# Dehydratase minibinder: a residue-by-residue walk through the interface

The target is a dehydratase from Actinomycetes; the sequence used may be one domain of it.

Target sequence: MSEQRIIQQRGLYLDEIEVGAVYRHAPGRTVTEADNVGFTTLTMNTQSLHLDAHWAAQQPFGRPLVNSMLTLSTLVGASVAQLTQGTIVANLGFEAVSFPHPLFHGDTLYSESEILDTRPSGSRPGQGIARIRHRGRNQEGTVVAECVRSVMLWVSEEAHRSGTAEGTSGGSA

Starting binder, 79 residues: GEAEKKAKGEEIHKVLRDLSMAELRQLDQEHAALLAKASGEQQEAIRAEYRAKGRAVYDKFTGYYAQVAAKYGPPDSDQ

Modelled complex:
Amino acid sequence: MSEQRIIQQRGLYLDEIEVGAVYRHAPGRTVTEADNVGFTTLTMNTQSLHLDAHWAAQQPFGRPLVNSMLTLSTLVGASVAQLTQGTIVANLGFEAVSFPHPLFHGDTLYSESEILDTRPSGSRPGQGIARIRHRGRNQEGTVVAECVRSVMLWVSEEAHRSGTAEGTSGGSA
Amino acid sequence: GEAEKKAKGEEIHKVLRDLSMAELRQLDQEHAALLAKASGEQQEAIRAEYRAKGRAVYDKFTGYYAQVAAKYGPPDSDQ
């Protein structure tokens, strides 16, 4: 008679987040030459360091580097399922982006995130802003990318539902 | 005039932002301390209390922001 219980995959609301804890995301992502060439050319980047193995072999690292924009995009993307899937309102910006060590074809990127602080939105009821430190490590534990970004999230499931219901005002929905 | 009213509203918004972050920081610190002492059995209750207290802070400041916006106009951004 009753329907099957459905558990919807989602990220976290702000009231579920633990400031200071590290969320270690899965799976890791091996970055291939096809990925690097595809992303680099898709974004109109012509840099030989990423695209020309013959040229790169003669440079200090001796082989092509993975495009840091691909690394950054993958770092953030790997966090989505656990942290922000369906609970995000907007990505608000980045600060403190760095690439301390190179990533190469065949390396695997592991993403982890720490919530640095949160605050309520001044203009959007039921929403708040989280500052998130994303850190990417290769298979040897070496940090290859790091950023801090601000995201707007719904505070709770109740706030999300109310903020998106017909006739509800305040904040973006 | 309107420029002065707008500037005062923005100043009050900055104060409210700072106060909200201070309250949330204190709550976060208290929560971390409680979890560090807790058994696994106690942790769910500690997290539930954290969620309730956090929601209360958000609701309180949402109310303050609404009062400021009604009196001084909406803020420029959520800096």
């Amino acid at each position: 008679m009753s329907e099957q219980r459905i558990i919807q995959q989602r990220g976290l609301y702000l009231d579920e987040i633990e400031v200071g804890a590290v969320y270690r995301h899965a799976p890791g992502r091996t970055v291939t030459e096809a990925d690097n060439v595809g992303f680099t050319t898709l974004t109109m980047n012509t840099q030989s360091l990423h695209l020309d193995a013959h040229w790169a072999a003669q440079q200090p690292f001796g082989r092509p580097l993975v495009n840091s924009m691909l690394t950054l995009s993958t770092l953030v993307g790997a966090s989505v399922a656990q942290l922000t899937q369906g609970t995000i309102v907007a990505n608000l910006g980045f600060e403190a982006v760095s690439f301390p060590h190179p990533l190469f074809h065949g390396d695997t990127l592991y993403s982890e995130s720490e919530i640095l602080d949160t605050r309520p939105s001044g203009s959007r009821p039921g929403q708040g802003i989280a500052r998130i430190r994303h850190r990417g490590r290769n298979q040897e534990g070496t940090v290859v990318a790091e950023c801090v970004r601000s995201v707007m999230l719904w505070v709770s499931e109740e706030a999300h539902r109310s903020g998106t219901a017909e006739g509800t005002s305040g904040g973006s929905a | 005039g309107e420029a002065e009213k707008k500037a005062k509203g923005e100043e009050i918004h900055k104060v409210l932002r700072d106060l909200s972050m201070a309250e949330l920081r204190q709550l976060d610190q208290e929560h971390a301390a409680l979890l560090a002492k807790a058994s696994g059995e106690q942790q769910e209750a500690i997290r539930a209390e954290y969620r309730a207290k956090g929601r209360a802070v958000y609701d309180k400041f949402t109310g303050y922001y609404a009062q400021v916006a009604a009196k001084y106009g909406p803020p420029d951004s959520d800096q």

All structures here are computed models, and every verdict on whether a replacement strengthens, weakens or preserves binding is likewise a computed prediction, not a measurement.

## Both helices, from E18 across to G122

Step 1 is L24→Y. L24 sits in the middle of the binder's helix 1, where it only grazes the target's T118, R119 and P120. Once the L24→Y variant is adopted, the binder is predicted to bind the target more loosely, so L24 stays and the starting design remains the running best. The model does not settle on a reliable placement for the variant, so there are no new contacts to read. Size is a plausible cause: tyrosine is bulkier than leucine and carries a polar hydroxyl, and this spot may have little room for either.

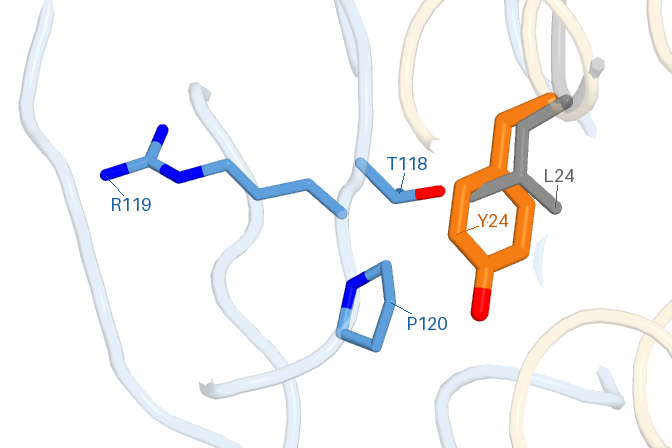
The L24→Y variant laid onto the starting design's pose, with the old side chain gray, the new one orange and the target's T118, R119 and P120 blue. Each close-up shows one of several predicted models, with close polar atoms joined by dashes; a bond that most other predictions lack is treated as absent in the text.

Step 2 moves to helix 2 with Y65→V. In the running best, Y65 lies near the end of that helix and rests its ring against the target's S121 and G122. Should the binder carry Y65→V, its affinity for the target is predicted to fall, and Y65 is kept. No trustworthy arrangement emerges for the variant, so its contacts stay unknown. Valine is much smaller and has no aromatic ring, so it probably cannot cover the same loop surface.

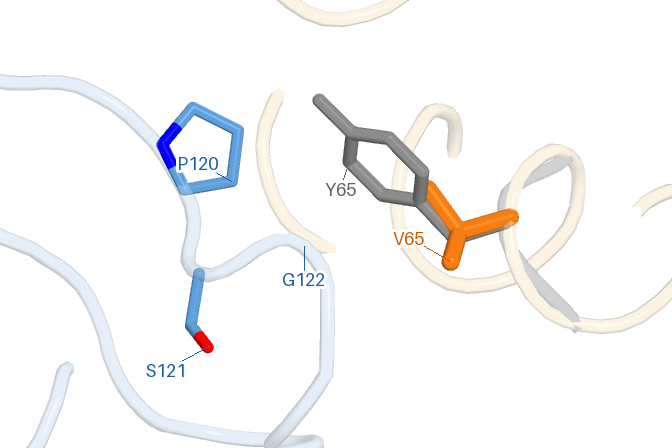
Y65→V in close-up, with the target's P120, S121 and G122.

Step 3 returns to helix 1 with L35→F. L35 is close to the end of the helix, at the edge of the interface, with only a marginal touch on the target's E18. The L35→F variant is flagged as probably indistinguishable from the running best in predicted binding, and it is not carried forward. F35 makes the same marginal touch on E18 and nothing more. A larger hydrophobic side chain likely gains little beside a charged residue that it hardly meets.

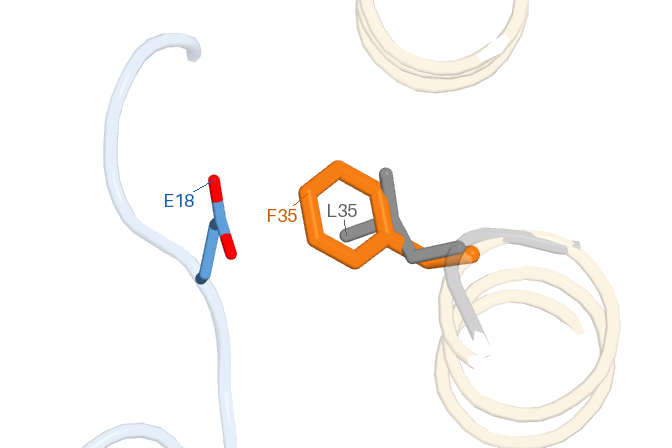
L35→F in close-up, with the target's E18.

## The end of helix 2 and the C-terminal tail

Step 4 is T62→N. T62 sits on helix 2, one turn before Y65, and leans on the target's P125. The predicted outcome of T62→N is no real change in binding to the target, so the running best keeps its threonine. N62 spreads its contacts more widely but thinly, brushing P120, S121, P125 and G126. The likely reading is that one modest polar side chain has been exchanged for another, with neither gripping this surface firmly.

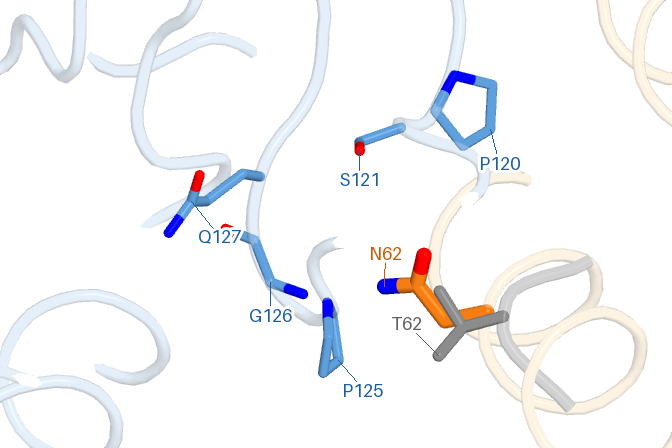
T62→N in close-up, with the target's P120, S121, P125, G126 and Q127.

Step 5 is D78→H, in the tail just before the binder's last residue. D78 has a rich set of contacts: hydrogen bonds to S121 and S123, further hydrogen bonds from its side chain to the backbone of G122 and S123, and packing against S121 and I129. Provided D78→H is present, the binder's hold on the target is nevertheless expected to stay the same, and the replacement is not adopted. H78 gives up all of those contacts and lies against the target's L92 instead. The contact lists alone do not explain such an even result; perhaps the new packing offsets what is lost, or the tail's hydrogen bonds count for less than their number suggests.

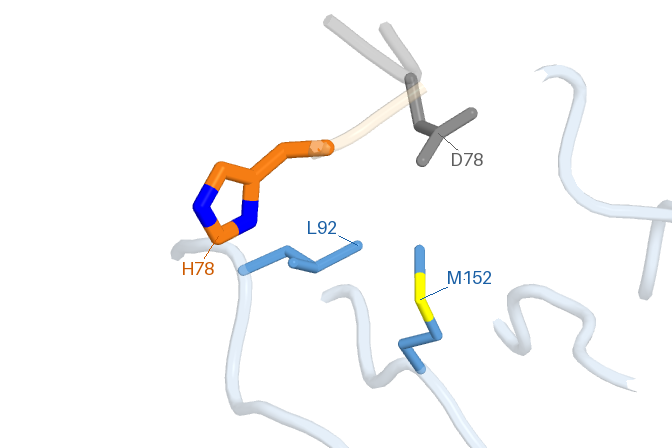
D78→H in close-up, the old binder laid onto the new pose, with the target's L92 and M152.

Step 6 goes back to position 62, this time with T62→D. The residue being replaced is still the threonine that leans on P125. Once the T62→D variant is adopted, the binder is predicted to bind the target more loosely, and T62 remains in the running best. The variant's placement is too uncertain to list contacts. The comparison with step 4 is useful, though: aspartate and asparagine are almost the same size, so the negative charge is the likely reason that one is predicted to cost binding and the other is not.

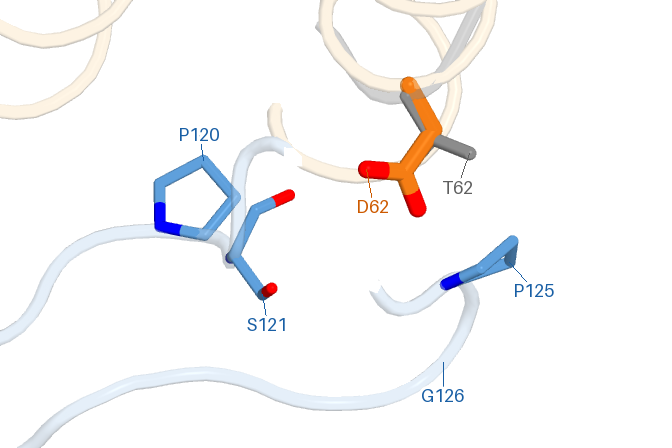
The T62→D variant laid onto the earlier design's pose, with the target's P120, S121, P125 and G126.

## The middle of helix 2 and the R119 side of helix 1

Step 7 is Y58→G. Y58 is on helix 2 and is one of the binder's most connected residues: it packs against the target's L14, R119, P120 and V155 and hydrogen-bonds to T118. Should the binder carry Y58→G, its affinity for the target is predicted to fall, so Y58 stays. The model gives no dependable position for the variant. Glycine has no side chain, so it can supply neither the aromatic packing nor the hydrogen bond, and it also tends to loosen a helix.

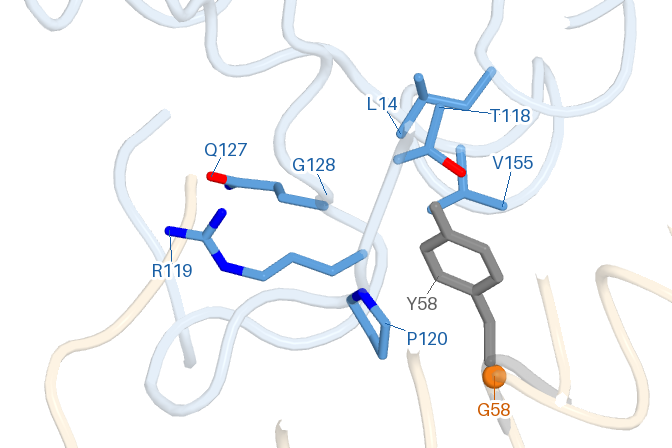
The Y58→G variant laid onto the earlier design's pose, with the target's L14, T118, R119, P120, Q127, G128 and V155.

Step 8 is R51→F, two turns earlier on helix 2. R51 lies against the target's D15 and E16, both acidic. The R51→F variant is flagged as probably looser than the running best, again as a prediction, and R51 is retained. With no settled pose, there are no new contacts to compare. The probable reason is charge: arginine complements two neighboring acids, and phenylalanine brings no charge at all.

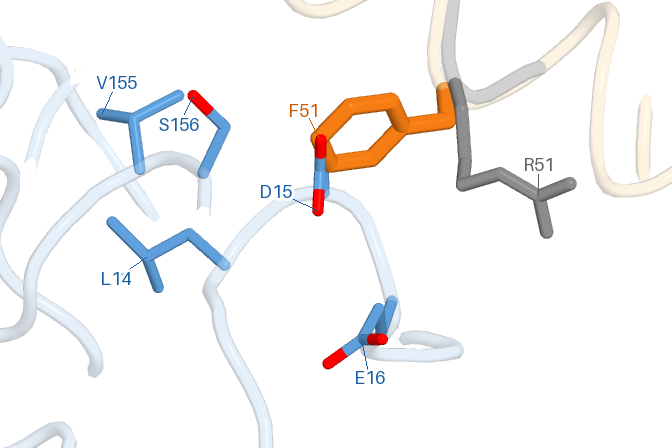
The R51→F variant laid onto the earlier design's pose, with the target's L14, D15, E16, V155 and S156.

Step 9 is R17→L, on helix 1. R17 packs against the target's R119, an unusual pairing because both side chains are positively charged. The predicted outcome of R17→L is a loss of binding to the target, and the running best keeps R17. The variant's pose is unreliable, and the earlier contact does not explain the result, since removing a like charge might be expected to help. Leucine is shorter and cannot form polar contacts, which may matter more here.

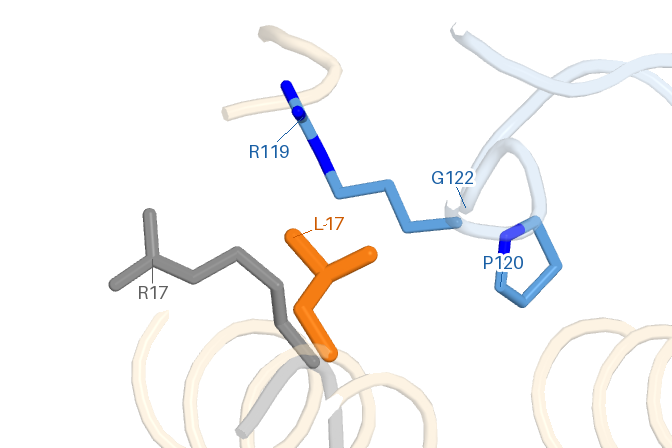
R17→L in close-up, with the target's R119, P120 and G122.

Step 10 is R55→I, one turn after R51 on helix 2. R55 forms salt bridges with the target's D15 and E158. Provided R55→I is present, the binder's hold on the target is expected to stay the same, and the replacement is not carried forward. I55 still packs against D15, but both salt bridges are gone. Their loss appears to be tolerated, perhaps because the remaining packing makes up for it.

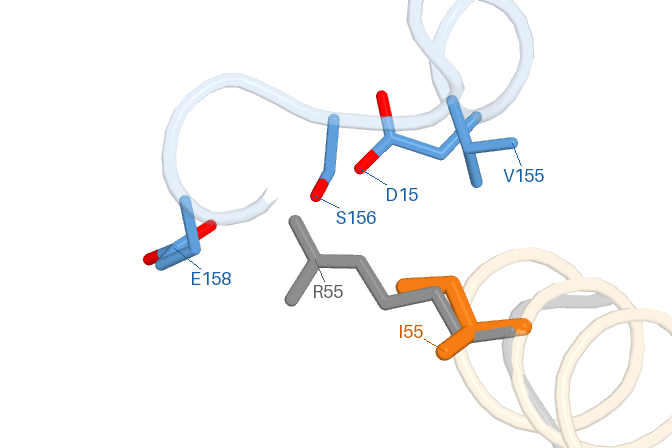
R55→I in close-up, with the target's D15, V155, S156 and E158.

## Around L14, P125 and I17

Step 11 is G54→R, on helix 2 between R51 and Y58. G54 has no side chain and no steady contact with the target. Once the G54→R variant is adopted, the binder is predicted to bind the target more tightly, and this version becomes the running best. The side chain of R54 hydrogen-bonds to the backbone of L14 and to T118. A long, polar side chain now reaches a surface that glycine leaves uncovered, which probably accounts for the gain.

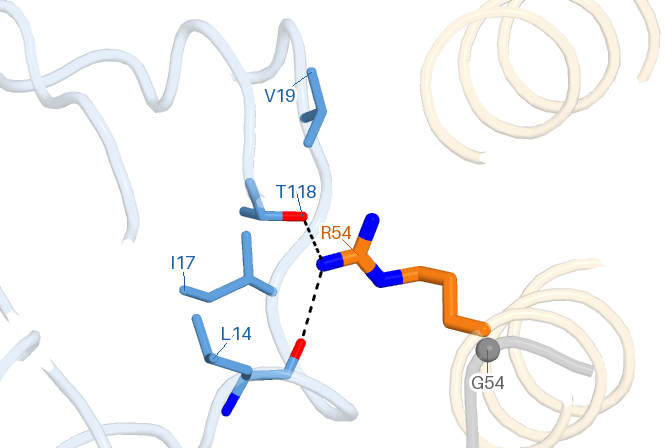
G54→R in close-up, with the target's L14, I17, V19 and T118.

Step 12 is T62→H, a third replacement at position 62, now tried on the design that carries R54. T62 still leans on P125. Should the binder carry T62→H, its affinity for the target is predicted to rise, so H62 joins R54 in the running best. H62 packs against P120, P125, G126 and Q127, and its side chain hydrogen-bonds to the backbone of S121, G126 and Q127. Elsewhere, Y65 loses its packing on P120, and R51 comes close to the target's R10, a like charge. Histidine is larger than threonine or asparagine and combines a ring with polar atoms, which likely lets it both pack and hydrogen-bond here.

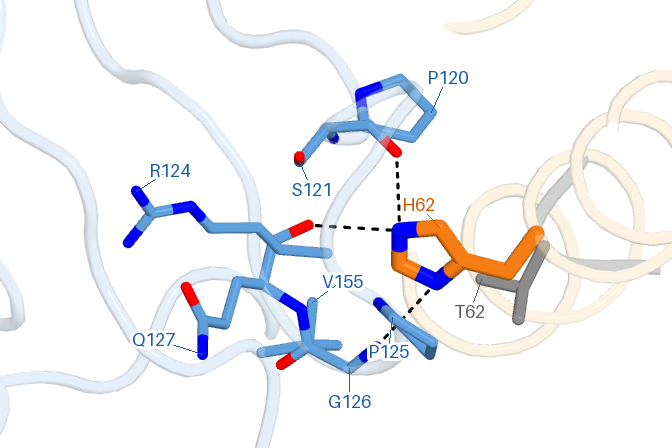
T62→H in close-up, with the target's P120, S121, R124, P125, G126, Q127 and V155.

Step 13 is H31→R, in the second half of helix 1. H31 makes only a slight contact with the target's E18. The H31→R variant is flagged as probably tighter than the running best, once more a prediction, and it is adopted alongside R54 and H62. R31 packs against E18, and its side chain hydrogen-bonds to the backbone of I17. Arginine is longer than histidine and reliably positive, so it likely suits a site next to an acid better.

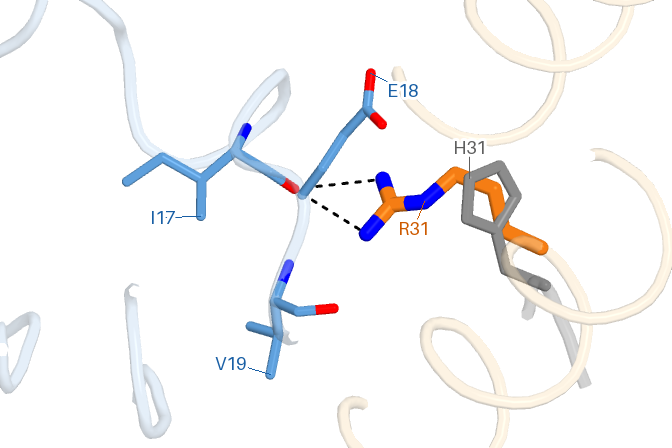
H31→R in close-up, with the target's I17, E18 and V19.

## The acidic stretch D15–E18 and the G122 loop

Step 14 revisits position 54 with R54→F. In the running best, R54 packs against D15 and hydrogen-bonds to T118 and to the backbone of L14. The predicted outcome of R54→F is no real change in binding to the target, and R54 stays. F54 keeps only the packing on D15. Nearby, R47 loses its packing on E18, while R51 loses its salt bridge with D15 and also its close approach to R10. The contacts suggest a loss that the prediction does not show; bulk at this position may matter as much as hydrogen bonding.

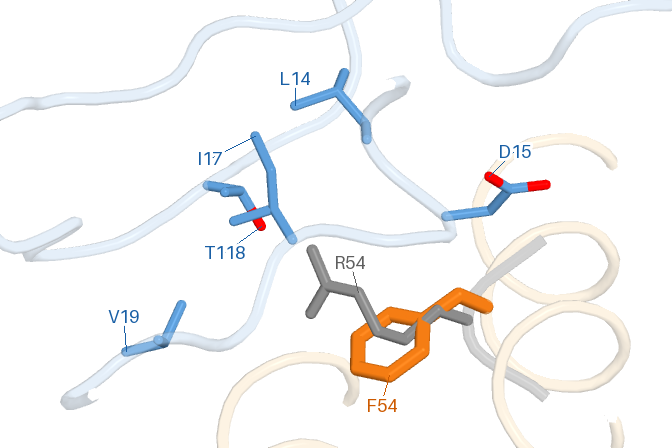
R54→F in close-up, with the target's L14, D15, I17, V19 and T118.

Step 15 is R47→Y, near the start of helix 2. R47 packs against the target's E18 and forms a salt bridge with it. Provided R47→Y is present, the binder's hold on the target is expected to loosen, and by a large margin, so R47 is kept. Y47 still packs against E18 and hydrogen-bonds to it, but the salt bridge is gone. The loss of positive charge opposite an acid is the likely cause, although the contacts alone do not show why the predicted drop is so large.

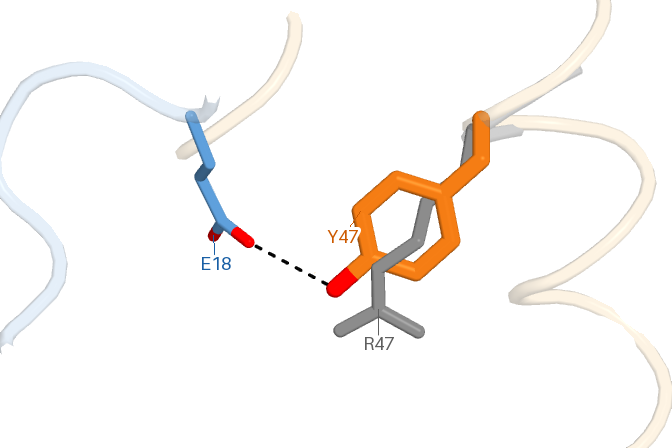
R47→Y in close-up, with the target's E18.

Step 16 is H13→N, in the first part of helix 1. H13 packs against the target's G122. Once the H13→N variant is adopted, the binder is predicted to bind the target as before, and H13 remains in place. N13 makes no steady contact with the target. The packing on G122 was probably a minor contribution, so a smaller side chain costs little.

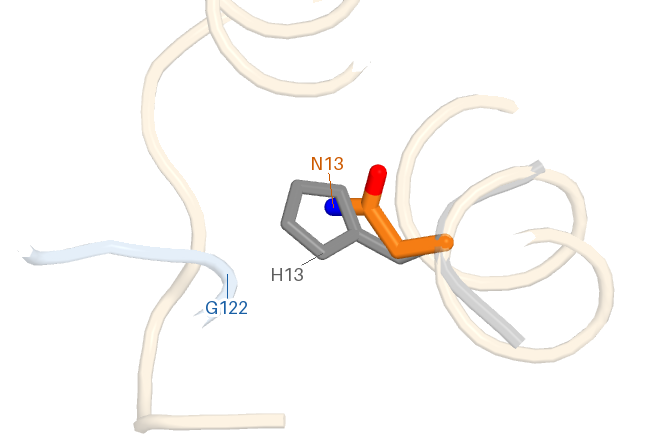
H13→N in close-up, with the target's G122.

The overall best is therefore the design from step 13, which differs from the start by G54→R, T62→H and H31→R. It is predicted to bind far more tightly than the starting design.

Final binder: GEAEKKAKGEEIHKVLRDLSMAELRQLDQERAALLAKASGEQQEAIRAEYRAKRRAVYDKFHGYYAQVAAKYGPPDSDQ

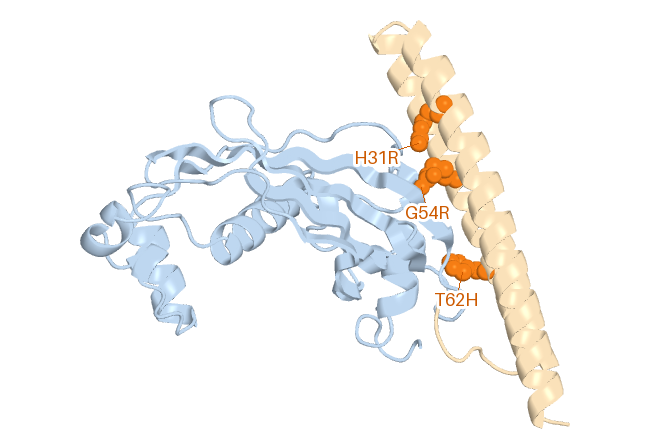
The whole final complex, with the target pale blue, the binder pale orange, and the side chains that differ from the start shown as orange spheres.

## What this target wants from a binder

The predictions favor positive charge along the target's acidic stretch, D15 to E18. Binder positions 47 and 51 are best left as arginine: tyrosine at 47 and phenylalanine at 51 are both predicted to weaken binding, the first severely. Arginine also does well at position 31, beside E18 and I17. Position 55 is more forgiving, since isoleucine is predicted to match arginine there.

Position 54 rewards a sizable side chain over none. Arginine improves on glycine, but phenylalanine is predicted to do equally well, so the hydrogen bonds of R54 should not be taken as essential.

Along the target's T118–Q127 stretch, the predictions favor aromatic side chains. Y58 and Y65 should keep their rings, since glycine at 58 and valine at 65 are both predicted to cost binding. Position 62 suits a neutral or weakly basic polar side chain with some size: histidine is predicted to be best, threonine and asparagine are about equal to each other, and aspartate is worse, so an acid is best avoided.

On helix 1, it is safer to keep R17 than to put leucine there, though the reason is unclear, and to avoid tyrosine at position 24. Positions 13, 35 and 78 tolerate the single replacement tried at each, so they look like poor places to seek large gains, although other side chains there remain untested.